Student: The target is a bacterial DUF4440 domain-containing protein, with this sequence: MIYKTKSKLLMVILFCMNSIIINSQTNKTEKMTVEQQNVLNTIEKMTTAFQNKKIDEVMACYEPNAVVVFEPELPISDTNVLKEMFTKMSMLNPIFTYSGHEVFITGNIATHITPWKMTAKAPDGTDIKESGLSIAVLRKQDDGTWLMILDNPHGQFLMNK

The starting minibinder is: SSIKEKIKKIREKMKKRKFSEFMRMFLISLIQELESGSSDGFDPNAKPVELRILEIIYDKFVS

Predicted starting complex, target first:
């Protein structure tokens, strides 16, 4: 049974308290600080660039020495390797859907966490589906933008491998 | 070991380990490209980044 629906239907979560039931939870979840929005913007920019095969724009979302975990247990930090891996993976025409975002900021370091689902197409036309938990660490740059220093889309690996 | 041997071993590993779907498709594409690039005569230096990726995968998951 797959409980992964494409619709983030109706957040019918009643959190206690503070006078507001569903709308308060929804509003609090969607109202990020400016810095949290800046962190999220980097994640969304990378995702859009990757889906549009703009690989130089993908690379620009990472610091030069960033680590990307393309497969559980396989961290990669070589820029030419990363660029080639992103290039080949983009040819599968992946589409990512995120079911929520958490952003935690301490000083100039941020953590972004999101459950993701992906659909893609193999060269023979076969549909590919995958899901996971992405954990990214970002660092604030001198110009106020945020870049990834760690990108691990397999954060669930040790839970249910 | 030779590039051809490493490709063979990686294919064997793909039958035993459940790689992510994205990684599995990436490996299939990588191997096809390396094998196709050698069709007229094998030159492992023609695709140095692809070969480096193959070596990384081999060293991590096979050797």
């Amino acid at each position: 049974m797959i409980y992964k629906t494409k619709s983030k239907l109706l957040m019918v979560i009643l959190f206690c308290m503070n006078s507001i039931i569903i709308n308060s939870q929804t509003n609090k979840t969607e109202k990020m600080t400016v810095e949290q929005q800046n962190v999220l913007n980097t994640i969304e920019k990378m995702t859009t660039a990757f889906q549009n095969k703009k690989i130089d724009e993908v690379m620009a979302c990472y610091e030069p020495n960033a680590v990307v975990v393309f497969e559980p247990e396989l961290p990669i930090s070589d820029t030419n390797v990363l660029k080639e891996m992103f290039t080949k993976m983009s040819m599968l025409n992946p589409i990512f859907t995120y079911s929520g975002h958490e952003v935690f900021i301490t000083g100039n370091i941020a953590t972004h966490i999101t459950p993701w689902k992906m659909t893609a197409k193999a060269p023979d036309g076969t549909d590919i589906k995958e899901s996971g938990l992405s954990i990214a660490v970002l660092r604030k740059q001198d110009d106020g933008t945020w870049l990834m220093i760690l990108d691990n889309p397999h954060g669930q690996f040790l839970m249910n491998k | 070991s030779s590039i051809k041997e490493k490709i063979k071993k990686i294919r064997e590993k793909m039958k035993k380990r459940k790689f992510s779907e994205f990684m599995r498709m990436f490996l299939i594409s990588l191997i096809q490209e390396l094998e196709s690039g050698s069709s007229d005569g094998f030159d492992p230096n023609a695709k140095p980044v692809e070969l480096r990726i193959l070596e990384i995968i081999y060293d991590k998951f096979v050797s």

Tutor: All structures and outcomes here are computed, with effects on binding inferred from models of the complex rather than measured.

Student: The first candidate changes the binder's arginine 17 to leucine, methionine 23 to arginine and isoleucine 56 to alanine. On the target, Arg17 forms salt bridges with Glu71 and Glu73, Met23 rests against Glu71 and Met85, and Ile56 touches Val81. What happens?

Tutor: The combination is predicted to be strongly deleterious, so the starting design remains the incumbent, our best so far. No reliable binding arrangement emerges, leaving the new contacts unknown. Losing salt bridges and nonpolar contact together may explain it.

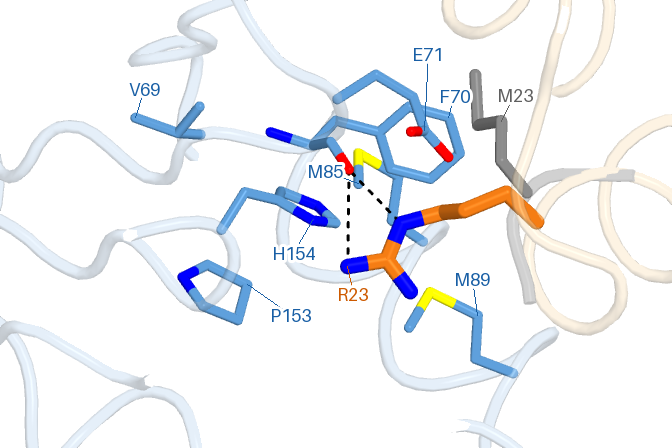
Methionine 23 to arginine near target Phe70, Glu71 and Met85, with the old side chain gray, the new one orange and target residues blue. Here and below, any dashes link polar atoms that lie close in one sampled model; the description keeps to bonds found in a majority of the models.

Student: What about serine 20 to threonine, glutamate 21 to proline and glutamate 50 to leucine? Ser20 hydrogen-bonds to target Glu71, Glu21 contacts target Ile128 and Glu130, and Glu50 lies near target Glu84.

Tutor: This is predicted to be beneficial, and all three changes enter the incumbent. Thr20 keeps the hydrogen bonds and adds packing against target Glu71, Pro72 and Glu130. Pro21 leans on Glu130, and Leu50 on Glu84. Removing negative charges beside target glutamates plausibly helps, and proline often suits the start of a helix, but the contributions cannot be separated.

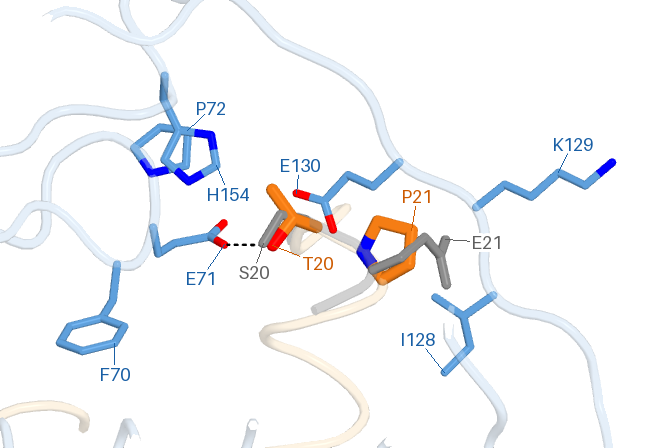
Serine 20 to threonine and glutamate 21 to proline, with target Glu71, Pro72, Ile128 and Glu130.

Student: Suppose we change arginine 17 to glutamate and isoleucine 56 to glutamine. The old residues pair with target Glu71 and Glu73 and touch target Val81, respectively.

Tutor: The predicted effect is very harmful. Glu17 finds no lasting partner, and Gln56 only grazes target Leu74, Ile76 and Val81. An acid probably suits the glutamates poorly, as a polar amide does the greasy patch.

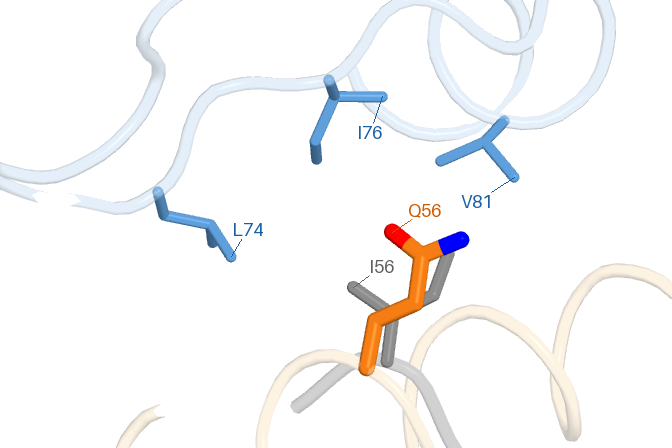
Isoleucine 56 to glutamine, with target Leu74, Ile76 and Val81.

Student: And threonine 20 to arginine with methionine 23 to arginine? Thr20 contacts target Glu71, Pro72 and Glu130, while Met23 lies against Glu71.

Tutor: That pair is predicted to be strongly deleterious. Both arginines form salt bridges with Glu71, and Arg20 also reaches Glu130. However, binder Arg17 loses its bridges, Phe19 loses its packing, and position 20 no longer hydrogen-bonds through its backbone. The newcomers may displace a better arrangement around Glu71.

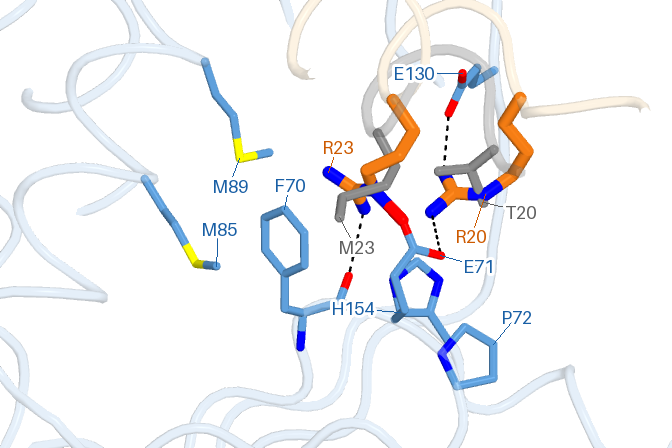
Threonine 20 to arginine and methionine 23 to arginine, with target Phe70, Glu71 and Glu130.

Student: Consider glutamate 33 to serine and valine 49 to isoleucine. Glu33 pairs with target Lys88 but sits near target Glu84, and Val49 touches target Asn80, Val81 and Glu84.

Tutor: These are predicted to be neutral, and the incumbent stays. Ser33 hydrogen-bonds to Lys88, and Ile49 keeps valine's partners. Giving up an attraction and a repulsion together may roughly cancel out.

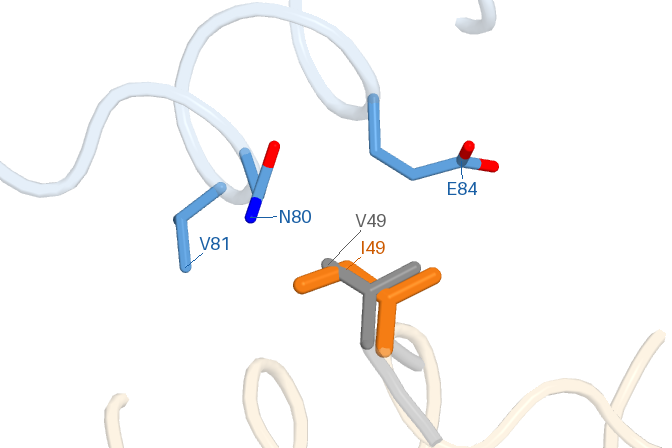
Valine 49 to isoleucine, with target Asn80, Val81 and Glu84.

Student: How about phenylalanine 19 to tryptophan, leucine 50 to isoleucine and isoleucine 53 to leucine? On the target, Phe19 meets Glu71, Leu50 meets Glu84, and Ile53 meets Val81 and Glu84.

Tutor: Together they are predicted to be harmful. Trp19 and Ile50 keep the same partners, while Leu53 trades Glu84 for target Met85. Side-chain shape may matter, but the contacts offer no clear explanation.

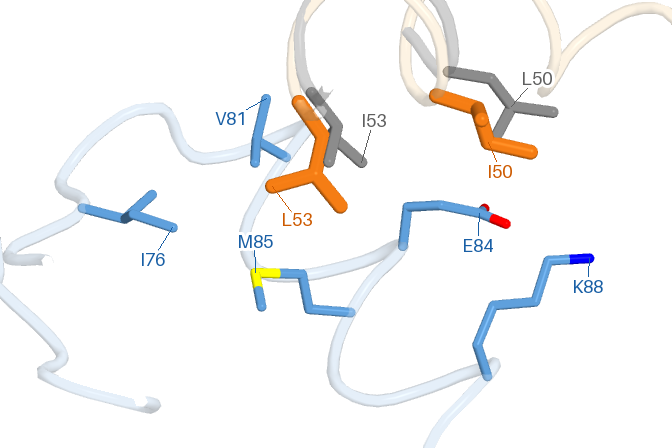
Isoleucine 53 to leucine and leucine 50 to isoleucine, with target Val81, Glu84 and Met85.

Student: Now take phenylalanine 22 to methionine and phenylalanine 42 to valine. Phe22 nestles among target Phe50, Met89, Leu92, Pro94 and Met118, while Phe42 has no consistent target contact.

Tutor: The pair is predicted to be helpful, and both changes are carried forward. Met22 loses Phe50 but keeps the other partners and a backbone hydrogen bond to target Glu130. A flexible chain may fit this hydrophobic pocket more comfortably than a ring. Val42 stays off the target, though it could contribute through the binder's fold.

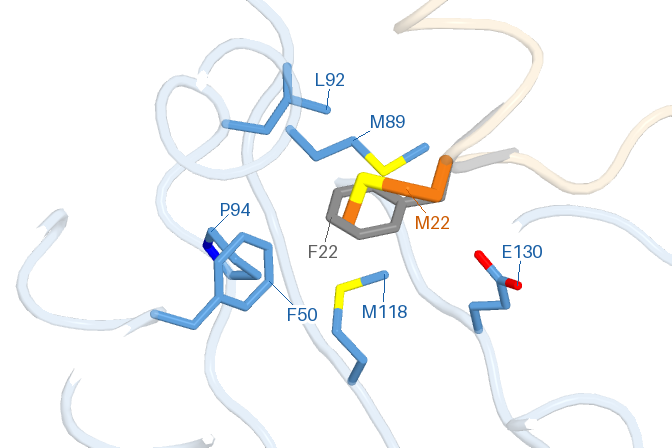
Phenylalanine 22 to methionine, with target Phe50, Met89, Leu92, Pro94 and Met118.

Student: What of methionine 23 to phenylalanine, phenylalanine 26 to methionine and valine 49 to threonine? On the target, Met23 touches Glu71 and Met85; Phe26 covers Met85, Lys88 and Met89; and Val49 meets Asn80, Val81 and Glu84.

Tutor: They are predicted to be harmless but no better, so the incumbent stands. Phe23 adds target Phe70 and Leu74, Met26 keeps the ring's partners, and Thr49 loses Val81. Positions 23 and 26 seem to accept either large nonpolar side chain.

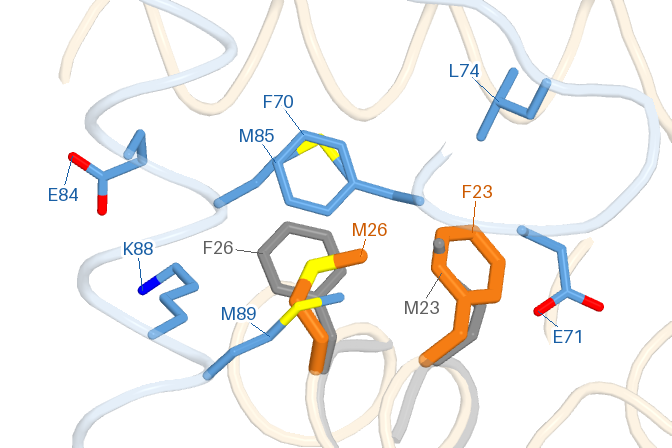
Methionine 23 to phenylalanine and phenylalanine 26 to methionine, with target Leu74, Met85, Lys88 and Met89.

Student: Another candidate combines methionine 23 to phenylalanine, methionine 25 to alanine and leucine 51 to lysine. Met23 touches target Glu71 and Met85, Met25 touches target Leu92, Ala122 and Ile128, and Leu51 has no regular partner.

Tutor: Here the prediction is neutral. Phe23 exchanges Met85 for target Leu74, Ala25 keeps only Leu92, and Lys51 stays clear. Binder Met22 reaches target Phe50, while Arg17 loses its bridge to Glu71. Gains may offset losses, or Met25's reach may be dispensable.

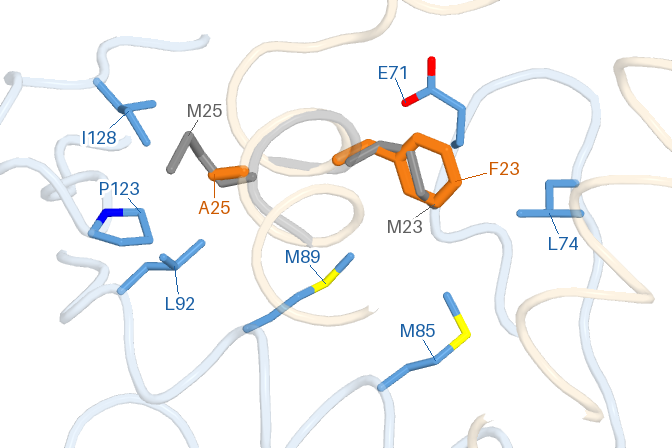
Methionine 23 to phenylalanine and methionine 25 to alanine, with target Glu71, Leu74, Leu92 and Ile128.

Student: What if methionine 23 to phenylalanine comes with arginine 52 to lysine? Met23 lies on target Glu71 and Met85, and Arg52 pairs with target Asp78 while touching Val81.

Tutor: That is predicted to be harmless, without displacing the incumbent. Lys52 preserves both interactions, so either positive side chain appears adequate. Phe23 adds target Leu74, perhaps balanced by binder Arg17 again losing its bridge to Glu71.

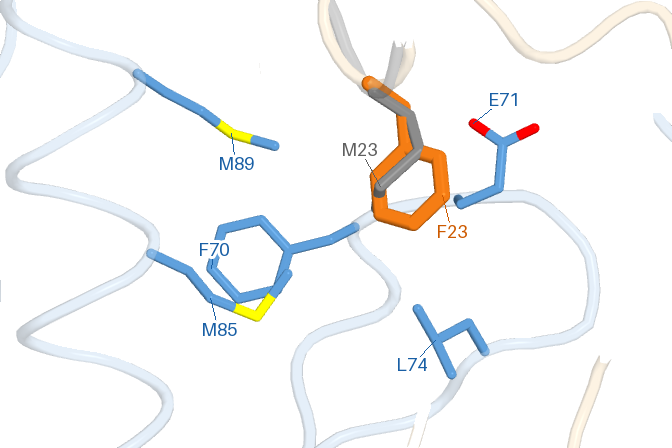
Methionine 23 to phenylalanine, with target Glu71, Leu74 and Met85.

Student: How do arginine 17 to aspartate and leucine 30 to glutamate fare? Arg17 bridges to target Glu71 and Glu73 and hydrogen-bonds to Pro72's backbone, while Leu30 just brushes target Lys88.

Tutor: They are predicted to be deleterious. Asp17 makes no persistent contact. Glu30 gains a salt bridge with Lys88 but also sits against target Glu84. The likely costs are the lost arginine contacts and added negative charge near an acidic surface.

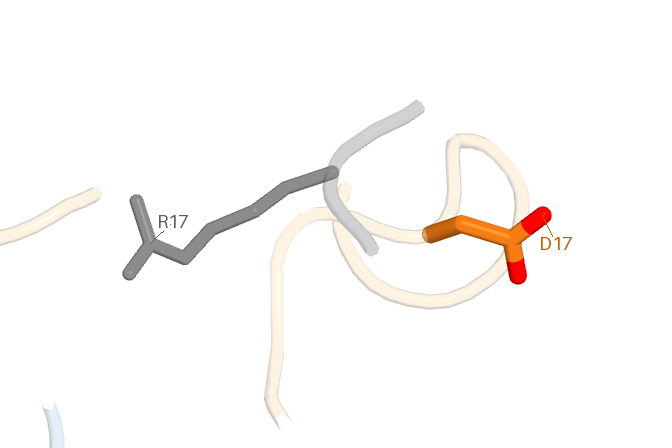
Arginine 17 to aspartate, with the old binder overlaid on the new pose and no target residue near enough to draw.

Student: Take alanine 46 to threonine and valine 49 to threonine. Ala46 has no stable target contact, and Val49 touches target Asn80, Val81 and Glu84.

Tutor: A neutral result is predicted. Thr49 keeps those partners, probably because it is shaped like valine. Thr46 skims Glu84, and binder Lys47 loses a salt bridge to that residue at no evident cost.

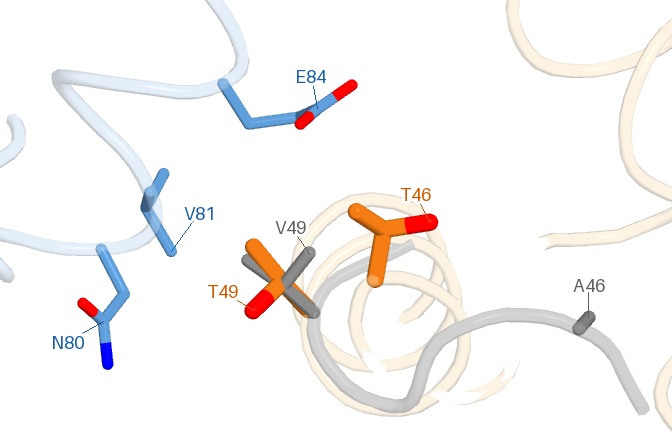
Valine 49 to threonine and alanine 46 to threonine, with target Asn80, Val81 and Glu84.

Student: And methionine 22 to isoleucine with phenylalanine 26 to aspartate? Met22 contacts target Met89, Leu92, Pro94 and Met118, while Phe26 covers target Met85, Lys88 and Met89.

Tutor: This candidate is predicted to be harmful. Ile22 loses Leu92 and Pro94, and Asp26 hardly reaches its neighbors. A shorter, branched chain probably underfills the pocket, while a small acid is a poor cover for methionines. Either could be responsible.

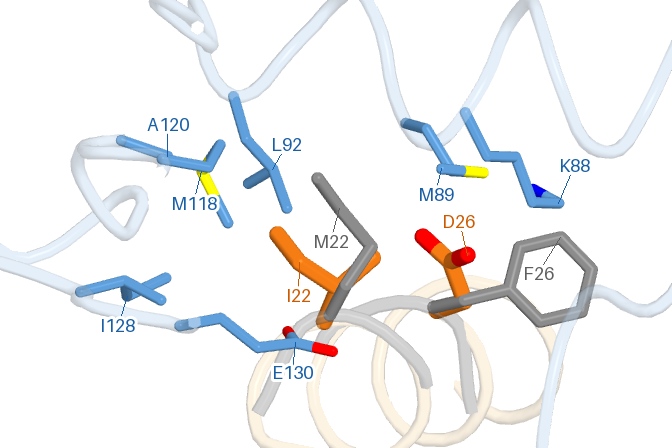
Methionine 22 to isoleucine and phenylalanine 26 to aspartate, with target Lys88, Met89, Leu92 and Met118.

Student: Consider methionine 23 to phenylalanine, alanine 46 to threonine and serine 63 to alanine. Of the old residues, only Met23 reliably touches the target, at Glu71 and Met85.

Tutor: The set is predicted to be neutral. Phe23 swaps Met85 for target Leu74, Thr46 grazes target Glu84, and Ala63 stays away. Exchanging one nonpolar contact for another seems to gain nothing.

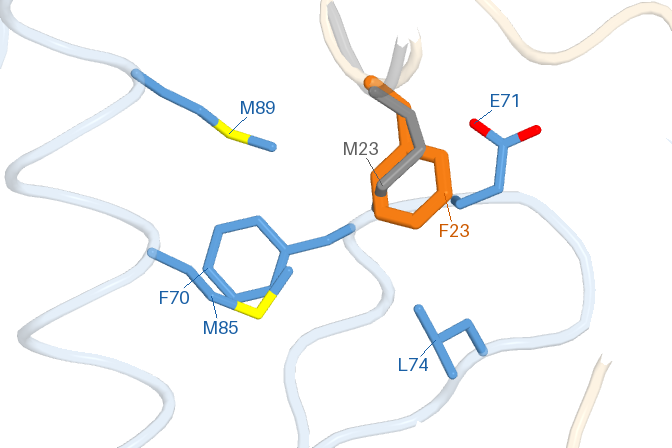
Methionine 23 to phenylalanine, with target Glu71, Leu74 and Met85.

Student: What follows from lysine 18 to aspartate and phenylalanine 19 to arginine? Lys18 lightly touches target Glu71, and Phe19 packs against it.

Tutor: A strongly deleterious effect is predicted. Both new residues only brush Glu71. Binder Arg17 loses its bonds to Glu71 and Pro72, and Thr20 slips off Pro72. The ring may help organize this binder loop, though the added acid could also disturb it.

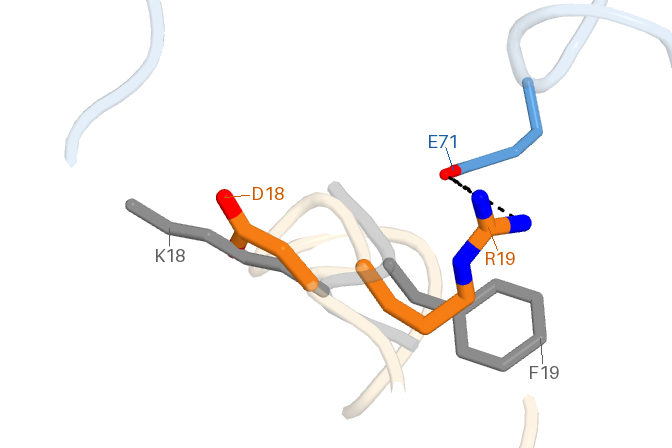
Phenylalanine 19 to arginine and lysine 18 to aspartate, with target Glu71.

Student: Suppose valine 49 to threonine joins arginine 52 to lysine. Val49 contacts target Asn80, Val81 and Glu84, and Arg52 contacts target Asp78 and Val81.

Tutor: These are predicted to be harmless, and the incumbent remains. Both keep their partners, including the salt bridge to Asp78, presumably because shape is conserved at 49 and charge at 52.

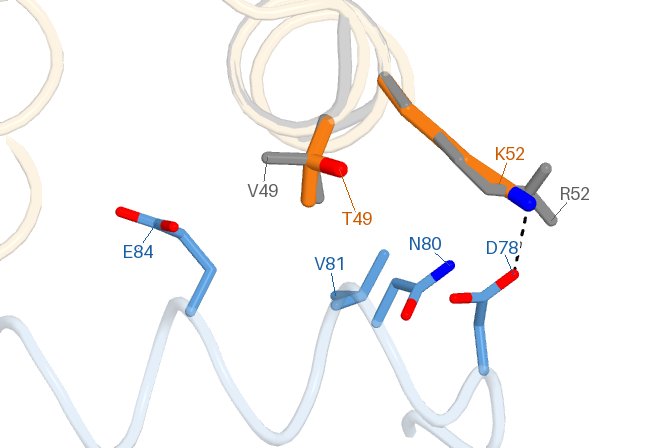
Valine 49 to threonine and arginine 52 to lysine, with target Asp78, Asn80, Val81 and Glu84.

Student: How about phenylalanine 19 to isoleucine, methionine 25 to asparagine and leucine 50 to valine? On the target, Phe19 meets Glu71; Met25 meets Leu92, Ala122 and Ile128; and Leu50 meets Glu84.

Tutor: The trio is predicted to be very harmful. Ile19 and Val50 scarcely reach their partners, and Asn25 keeps only Leu92. Binder Arg17 again loses its bonds to Glu71 and Pro72. Since alanine at 25 is tolerated with similar contacts, I suspect the missing ring, although asparagine's polarity or the smaller valine may contribute.

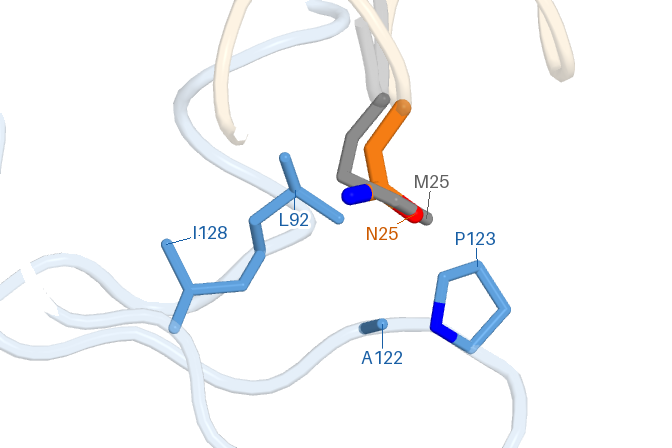
Methionine 25 to asparagine, with target Leu92, Ala122 and Ile128.

Student: What about threonine 20 to lysine and lysine 60 to valine? Thr20 hydrogen-bonds to target Glu71 and touches Pro72, while Lys60 hydrogen-bonds to the backbone of target Glu73 and touches Leu74.

Tutor: The predicted effect is neutral. Lys20 loses the side-chain hydrogen bond but keeps the backbone one and reaches target His154. Val60 retains only Leu74. The backbone bond at 20 may matter more than the hydroxyl, and positive charge there is evidently tolerable.

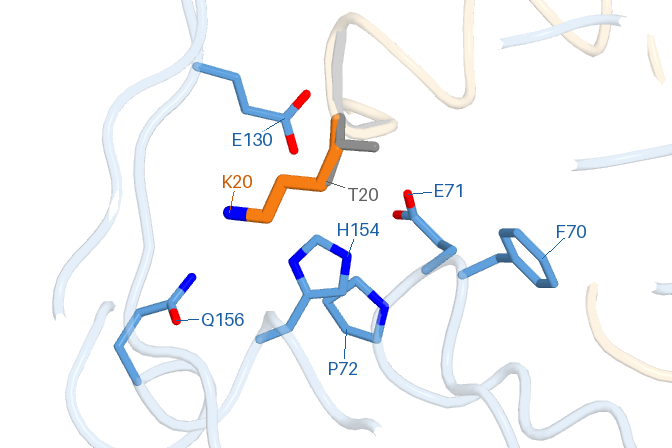
Threonine 20 to lysine, with target Glu71, Pro72 and His154.

Student: And threonine 20 to serine, proline 21 to leucine and arginine 52 to tyrosine? On the target, Thr20 contacts Glu71 and Pro72, Pro21 rests on Glu130, and Arg52 contacts Asp78 and Val81.

Tutor: This is predicted to be deleterious. Ser20 keeps the hydrogen bonds but loses the packing. Leu21 touches target Ile128 and hydrogen-bonds to Glu130 through its backbone, while Tyr52 keeps Val81 but gives up the salt bridge. Lost charge pairing, lost packing and lost proline rigidity are all plausible causes.

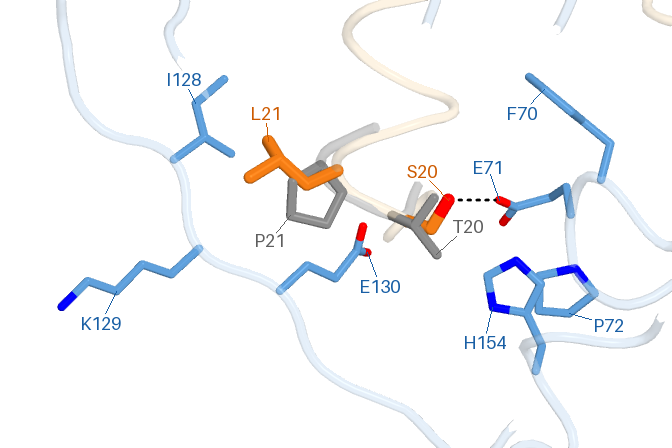
Threonine 20 to serine and proline 21 to leucine, with target Glu71, Pro72, Ile128 and Glu130.

Student: Which design is best overall?

Tutor: The incumbent carrying Thr20, Pro21, Met22, Val42 and Leu50. It is predicted to bind better than the start, with a confidently modelled interface. Its sequence is: SSIKEKIKKIREKMKKRKFTPMMRMFLISLIQELESGSSDGVDPNAKPVLLRILEIIYDKFVS

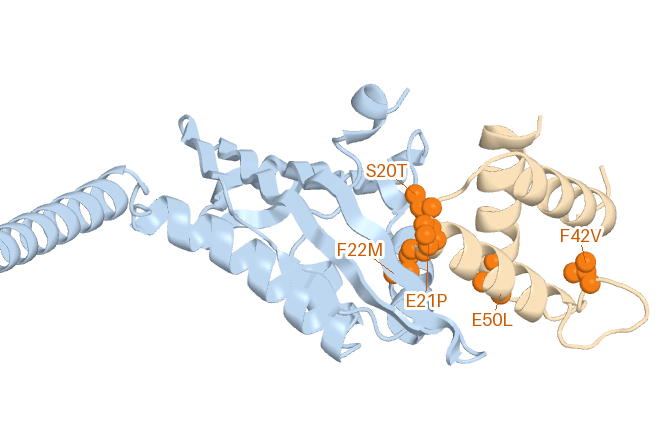
The final complex, with the target pale blue, the binder pale orange and side chains that differ from the start as orange spheres.

Student: What does this target want from a binder?

Tutor: Because the changes come in groups, each preference is an inference. At target Glu71, Pro72 and Glu73, the predictions favor a binder loop with Arg17, Phe19 and a backbone hydrogen bond from position 20, where threonine followed by Pro21 does well.

They also favor nonpolar side chains on the binder's middle helix: methionine at 22 for the pocket of target Met89, Leu92, Pro94 and Met118, and methionine or phenylalanine at 23 and 26, near target Met85. On the last helix, they favor Leu50 beside target Glu84, Ile53 and Ile56 on target Val81, and arginine or lysine at 52 for target Asp78. Binder positions 33, 46, 49 and 60 appear forgiving.

The predictions argue against acids near the target's glutamates, arginine at 23, replacing Phe19, and small or polar residues at 26 and 56. New salt bridges bring no predicted gain when they come at the expense of the loop's existing contacts.